# Designing a minibinder for UPF0235 protein KDD68_10000

The binder covers a surface of loops, bordered by strands and a helix, on UPF0235 protein KDD68_10000 from a Bdellovibrionales bacterium. All structures and binding outcomes here are computed, not measured.

Target: MSLKKSYLNFVKGELRLSLYVQPNASKTSFAGEFDGALKLKVHAPPVEGKANEEIIRFLAKYLGIPKSRITIDKGSASRKKLVVIGGDGLEGIAGKLQLY

Starting 93-residue binder: MTLIFYDDGTAIVIDEKGKEYEATYSEVPLSAFTGLKLIPKNYEVIYRFVSSPDWPVDSFVWFKDGKLALKTVDPEDEDPDDYMVFDEVRFVR

Backbone model:
Amino acid sequence: MSLKKSYLNFVKGELRLSLYVQPNASKTSFAGEFDGALKLKVHAPPVEGKANEEIIRFLAKYLGIPKSRITIDKGSASRKKLVVIGGDGLEGIAGKLQLY
Amino acid sequence: MTLIFYDDGTAIVIDEKGKEYEATYSEVPLSAFTGLKLIPKNYEVIYRFVSSPDWPVDSFVWFKDGKLALKTVDPEDEDPDDYMVFDEVRFVR
Repeated sequence: MSLKKSYLNFVKGELRLSLYVQPNASKTSFAGEFDGALKLKVHAPPVEGKANEEIIRFLAKYLGIPKSRITIDKGSASRKKLVVIGGDGLEGIAGKLQLY
Repeated sequence: MTLIFYDDGTAIVIDEKGKEYEATYSEVPLSAFTGLKLIPKNYEVIYRFVSSPDWPVDSFVWFKDGKLALKTVDPEDEDPDDYMVFDEVRFVR
């Protein structure tokens, strides 16, 4: 186990990532920790279709995995998103998210 | 992107695919940008979009020289220059 951050959990064979989202950003980037979550500045207006698409696009590229492995939980709030990552290699993925 | 502002405090944002998002807005004074290192110059109007079902994050909105700027209203944001800019915008009022 290599999880040393409160914003990451392994649950039922999936990696769960808690994000605090700041939309309307000049570019999408990690911005440290806030309130037990990983802060992500998001280059999209705060409308659900666009913000969530940009989050998934960014994470897929950063982690080197297909977008199909990444979902945002339907119960997520606009500023607090729960990201669920499935499939293989989750410990390596978790490592990348602790280096931001 | 097209923004339409109505006198009843409703704004409609229309994306490049024609999808519409409803926002509630008000005009705001320059003091609403408290803490910004770069205060917008030569802008004509500043708006605040208030959290609503289609637009669930309070946002400062301003327009100048064919550009639209969006900035999240976030007291924890320490970078006053971190905002989104749209170069190709239609503004209708």

Each candidate makes substitutions in the incumbent, the best binder so far, and is compared with it.

## The central strands and neighbouring loops

Is the combined effect of W55V, T72W and V73K on affinity positive, negative or null?

Result: Strongly negative, as predicted. The pose shifts, and position 55 trades target Pro45, Pro46 and Val47 for Ala77 and Ser78. Trp72 makes broader contact but loses threonine's hydrogen bonds to target Asn24 and the Pro23 backbone, a possible cause. Lys73 finds no lasting partner.

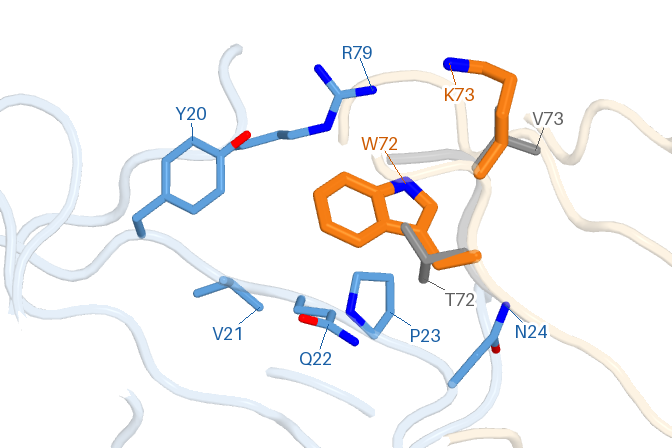
T72W and V73K near target Gln22, Pro23, Asn24 and Arg79, with old side chains gray, new ones orange and target residues blue. Here and below, any dashes link polar atoms that lie close in one sampled model; the text follows the consensus of the predictions, so the two can differ.

Could L70N, D74T and E76K cost the binder some grip?

Result: Yes, the predicted grip loosens greatly. Asn70 and Thr74 gain hydrogen bonds, but position 74 loses its salt bridge to target Arg79, and Lys76 leaves target Phe34. Removing acids beside basic target residues may be costly.

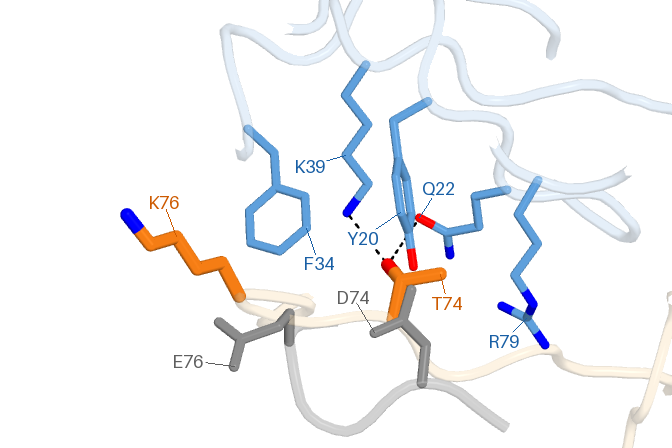
D74T and E76K near target Gln22, Phe34, Lys39 and Arg79.

Is the D15Y, T72Q, V73E candidate a weaker or stronger partner?

Result: Far weaker, the models suggest. They cannot place it reliably, so its contacts are unknown. The substitutions remove Asp15, which pairs with target Lys50, and the hydrogen-bonding Thr72.

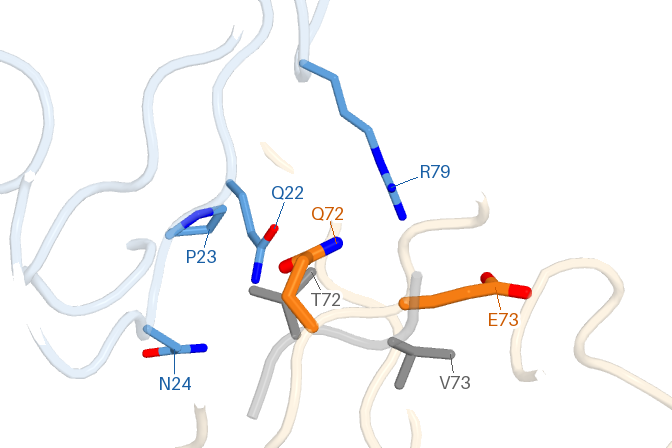
T72Q and V73E near target Gln22, Pro23, Asn24 and Arg79.

How does W55N fare against the incumbent?

Result: It fares better in prediction and becomes the incumbent. Trp55 lies against target Pro45, Pro46 and Val47, whereas Asn55 hydrogen-bonds to the target's Arg79 backbone. Binder Met1 and Val13 now reach Pro45, so a smaller, polar residue may allow a better seating while others cover the nonpolar patch.

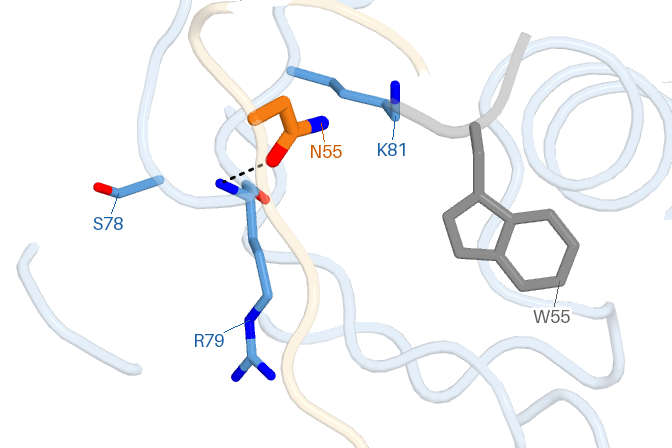
W55N near target Ser78, Arg79 and Lys81, with the old binder laid onto the new pose.

True or false: A23I, V73Y and D82I together would outperform the incumbent.

Result: False, they are predicted to underperform by far. Ile23 only grazes the target, and Tyr73 keeps the backbone bond to target Arg79. Ile82 still touches target Ala25 but cannot reproduce aspartate's hydrogen bonds to Ser26 or salt bridge to Lys41, a plausible cause.

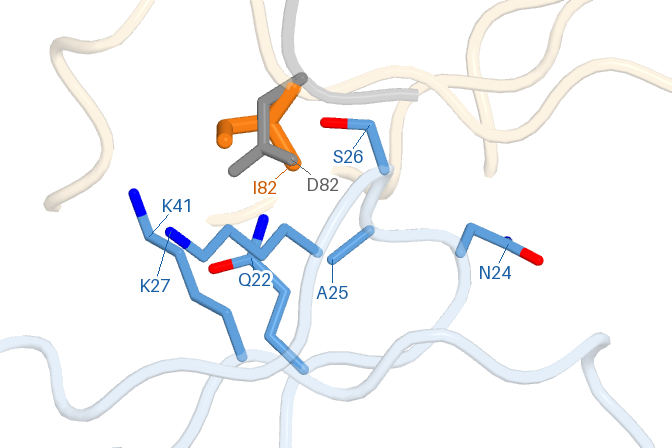
D82I near target Ala25, Ser26 and Lys41.

Is the effect of P29E on affinity positive, negative or null?

Result: Essentially null in the models, so Pro29 stays. Neither residue at this loop position keeps contact with the target.

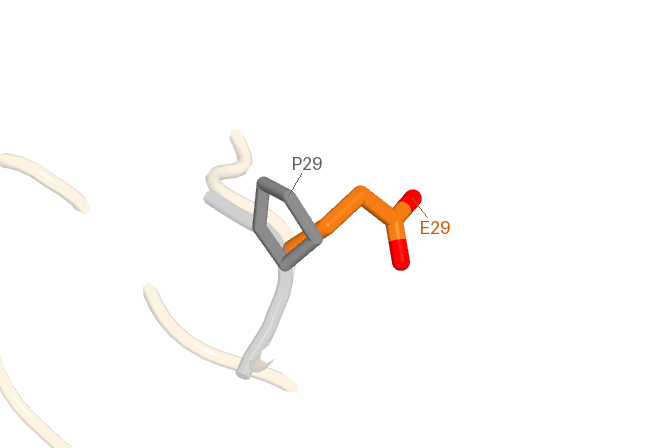
P29E, with no target residue near enough to draw.

## Around the target's Gln22 and Asn24

Could T72H cost the binder some grip?

Result: Yes, the modelled grip loosens. His72, on strand 6, still touches target Gln22 but loses the hydrogen bonds to Pro23 and Asn24. Nearby links to target Arg79 also vanish, suggesting that the ring fits poorly where threonine's small hydroxyl sits.

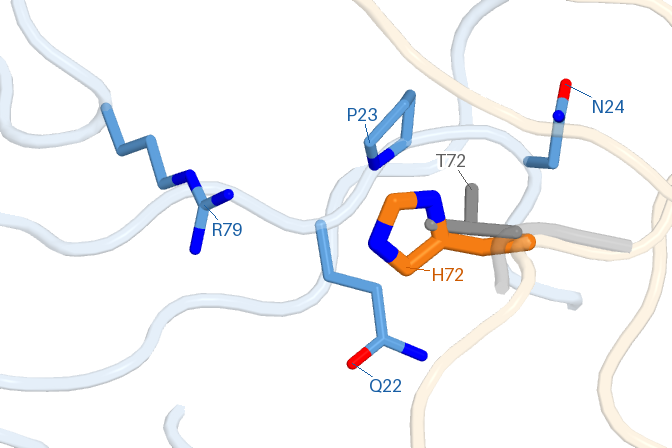
T72H near target Gln22, Pro23, Asn24 and Arg79.

Is the D77E candidate a weaker or stronger partner?

Result: Neither, by prediction, and Asp77 stays. The longer glutamate turns glancing loop contacts into a hydrogen bond with target Gln22 and a salt bridge with Lys41. These contacts do not explain the tie.

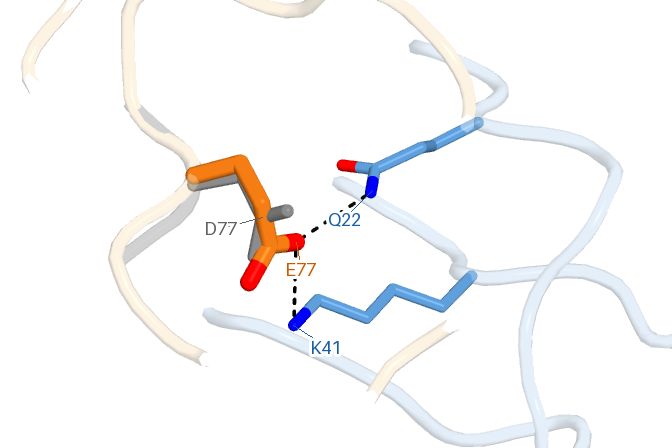
D77E near target Gln22 and Lys41.

How do F49Y, T72Q and D82N together fare against the incumbent?

Result: Far worse, computationally. Tyr49 adds contact with target Val47, but Gln72 loses threonine's hydrogen bonds. Neutral Asn82 keeps the bond to target Ser26's backbone while losing its side chain and the Lys41 salt bridge. Either polar site could be responsible.

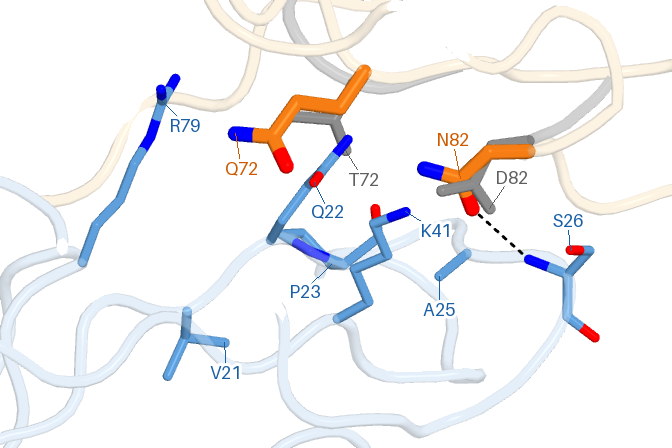
D82N and T72Q near target Gln22, Pro23, Ser26 and Lys41.

True or false: T72L would outperform the incumbent.

Result: False, it is expected to underperform. Leucine touches target Gln22 but has no hydroxyl to offer Pro23 or Asn24. Together with histidine's outcome, this suggests that both small size and hydrogen bonding matter here.

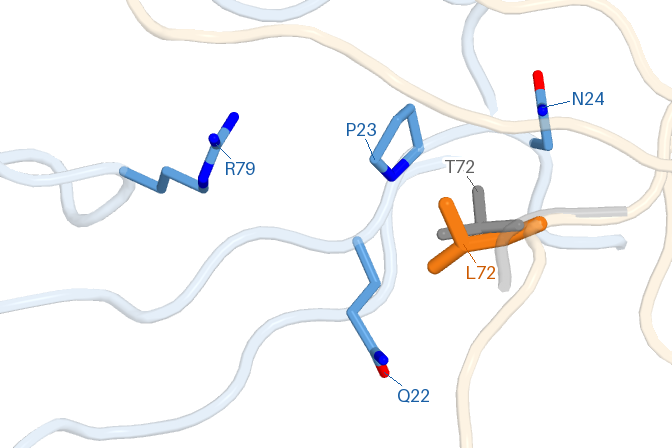
T72L near target Gln22, Pro23, Asn24 and Arg79.

Is the combined effect of N55Q, D77H and M84L positive, negative or null?

Result: Negative for predicted affinity. Gln55 trades target Arg79 for hydrogen bonds to Lys80 and Lys81, His77 bonds to target Gln22, and Leu84 loses target His43. Binder Val73 also releases the target's Arg79 backbone, so the new bonds may come at the expense of existing ones.

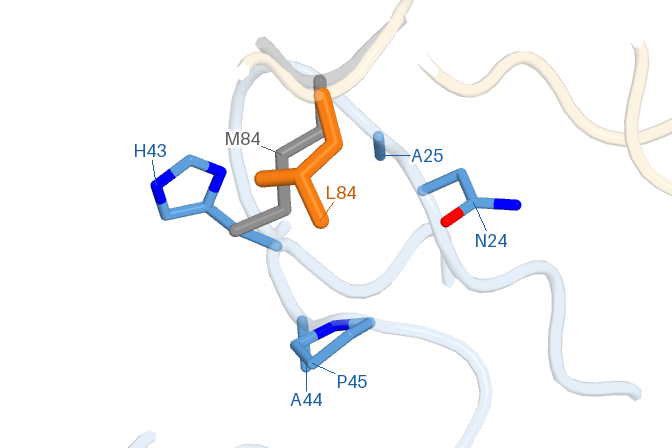
M84L near target Asn24, His43, Ala44 and Pro45.

## Loops and strands around the rim

Could F49Y, D54E and D77S cost the binder some grip?

Result: Yes, the computed grip loosens. Tyr49 keeps phenylalanine's contact with target Pro46, Glu54 loses the backbone pairing with target Ser78, and Ser77 no longer reaches the target. No single cause is isolated.

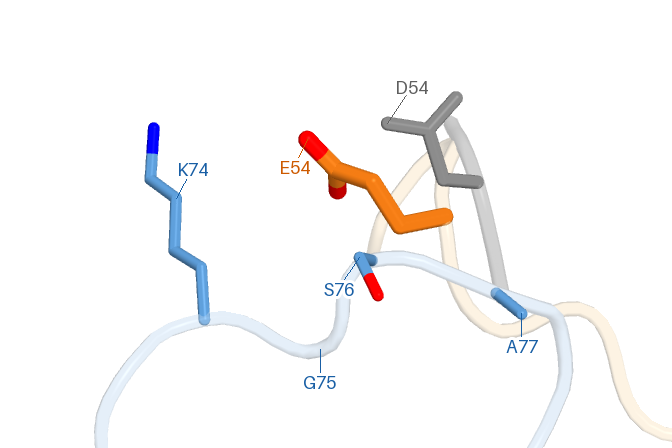
D54E near target Lys74, Gly75, Ser76 and Ala77.

Is the E16Q candidate a weaker or stronger partner?

Result: Neither, in prediction, so Glu16 stays. Its starting salt bridge to target Lys50 is already absent in the incumbent, and glutamine makes no lasting contact either.

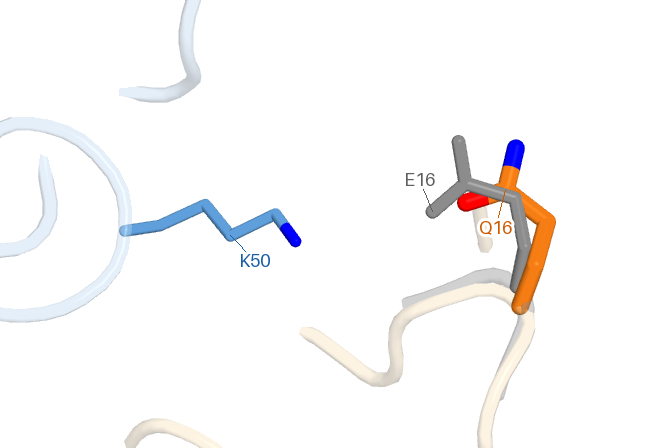
E16Q near target Lys50.

How does D74Y fare against the incumbent?

Result: Worse, according to the models. Tyr74 hydrogen-bonds to target Gln22 but forfeits aspartate's salt bridges to Lys39 and Arg79. A bulky, neutral ring probably suits this positively charged spot less well.

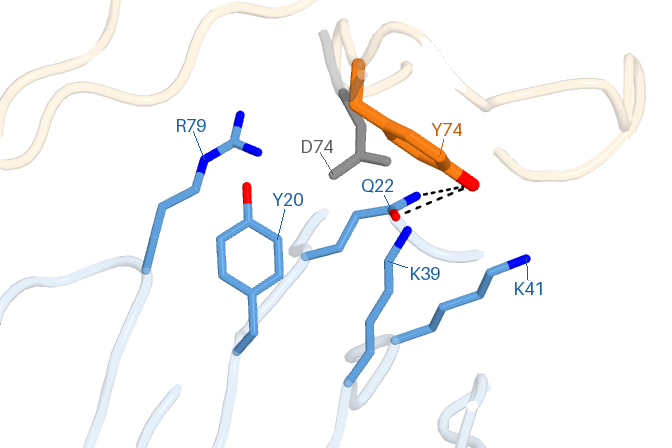
D74Y near target Gln22, Lys39 and Arg79.

True or false: M84L alone would outperform the incumbent.

Result: False, a tie is predicted, and Met84 stays. Leucine, on strand 7, loses target His43 but keeps the backbone pairing with Asn24 and contact with Ala44 and Pro45. The earlier setback involving M84L therefore probably depends on the accompanying substitutions.

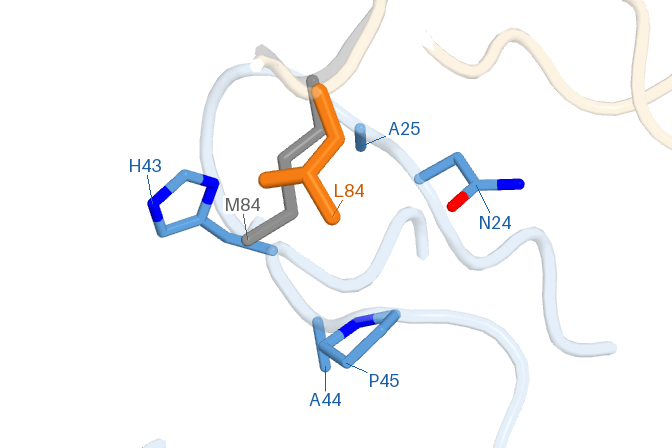
M84L near target Asn24, His43, Ala44 and Pro45.

Is the combined effect of N55Q, L70F and D74E positive, negative or null?

Result: The predicted effect is negative. Gln55 again reaches target Lys80 and Lys81, while Phe70 loses target Pro46. Glu74 keeps the salt bridges, yet its loop loses contact with target Phe34 and the Arg79 backbone. Larger side chains may disturb the fit even with charge preserved.

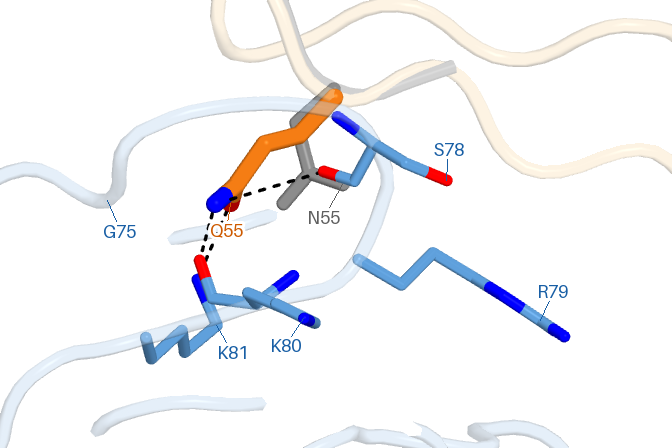
N55Q near target Ser78, Lys80 and Lys81.

Could E16R, P56K and V73A cost the binder some grip?

Result: No, the modelled grip stays about the same, and the incumbent remains. Arg16 has no stable partner, and Lys56, like proline, only brushes the target. Ala73 keeps the bond to target Arg79, which uses the backbone and evidently needs no valine.

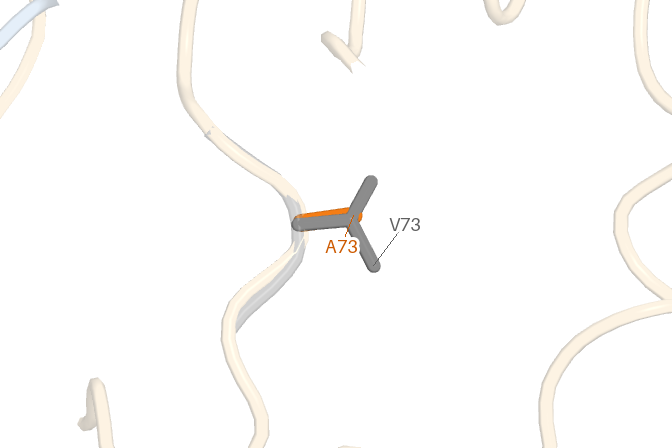
V73A, with no target residue near enough to draw.

Is the P56I, F63R, K64E candidate a weaker or stronger partner?

Result: Stronger, by prediction, and all three substitutions carry forward. Ile56, on strand 5, forms a backbone hydrogen bond to target Ser78 as binder Asp54 loses its own. Positions 63 and 64 have no lasting target contact before or after. Replacing proline frees the backbone, which may help, but Lys56 makes no such bond and P56I is never tested alone.

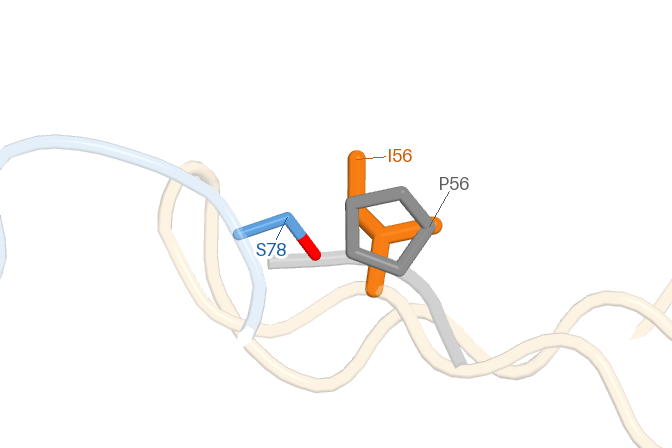
P56I near target Ser78.

How does K19R fare against the incumbent?

Result: About equally in prediction, so Lys19 stays. Arginine, on strand 3, turns a faint contact with target Glu53 into a salt bridge but also approaches positively charged Lys50. Attraction and repulsion may cancel.

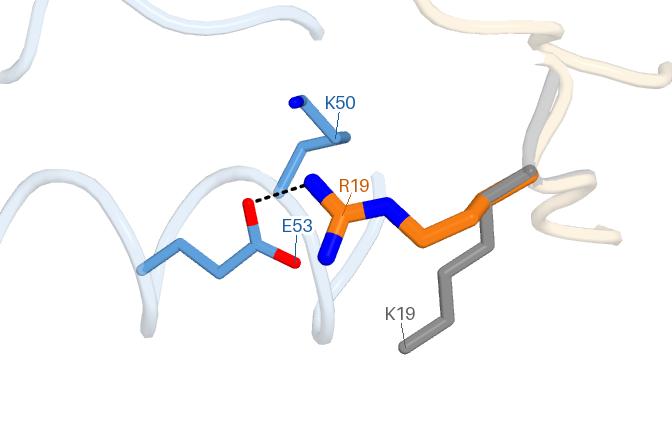
K19R near target Lys50 and Glu53.

## The whole interface

The best design carries W55N, P56I, F63R and K64E. Its modelled interface is confident, and its predicted binding is far better than the starting binder's.

Final binder: MTLIFYDDGTAIVIDEKGKEYEATYSEVPLSAFTGLKLIPKNYEVIYRFVSSPDNIVDSFVWREDGKLALKTVDPEDEDPDDYMVFDEVRFVR

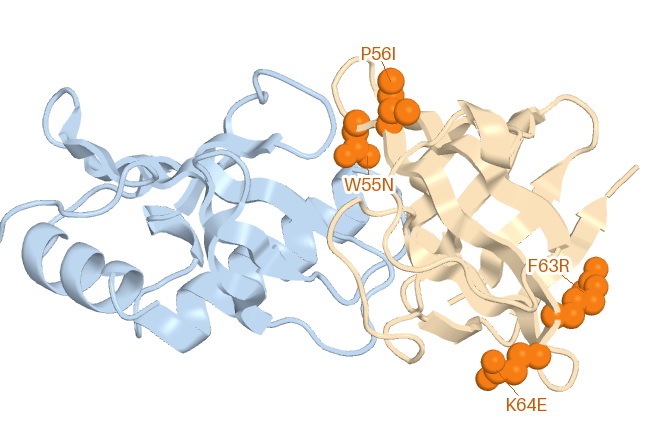
The final complex, with the target pale blue, the binder pale orange and side chains that differ from the start as orange spheres.

The predictions favor a small, hydrogen-bonding threonine at binder position 72, facing target Pro23 and Asn24, and aspartate at 74, pairing with target Lys39 and Arg79. Aspartate at 82, serving target Ser26 and Lys41, also looks valuable, though it is only ever changed alongside other positions.

At binder position 55 they favor asparagine over tryptophan; in the final model it rests against target Glu48. Nonpolar binder residues Met1, Val13, Phe49, Val57, Leu70 and Phe86 cover the target's Pro45–Val47 stretch. Methionine or leucine suits position 84, and isoleucine at 56 accommodates a backbone bond to target Ser78.

The models argue against bulky replacements at 72 and against removing the acid at 74 or, more tentatively, 82. Extra salt bridges at the rim bring no predicted gain in the substitutions that isolate them.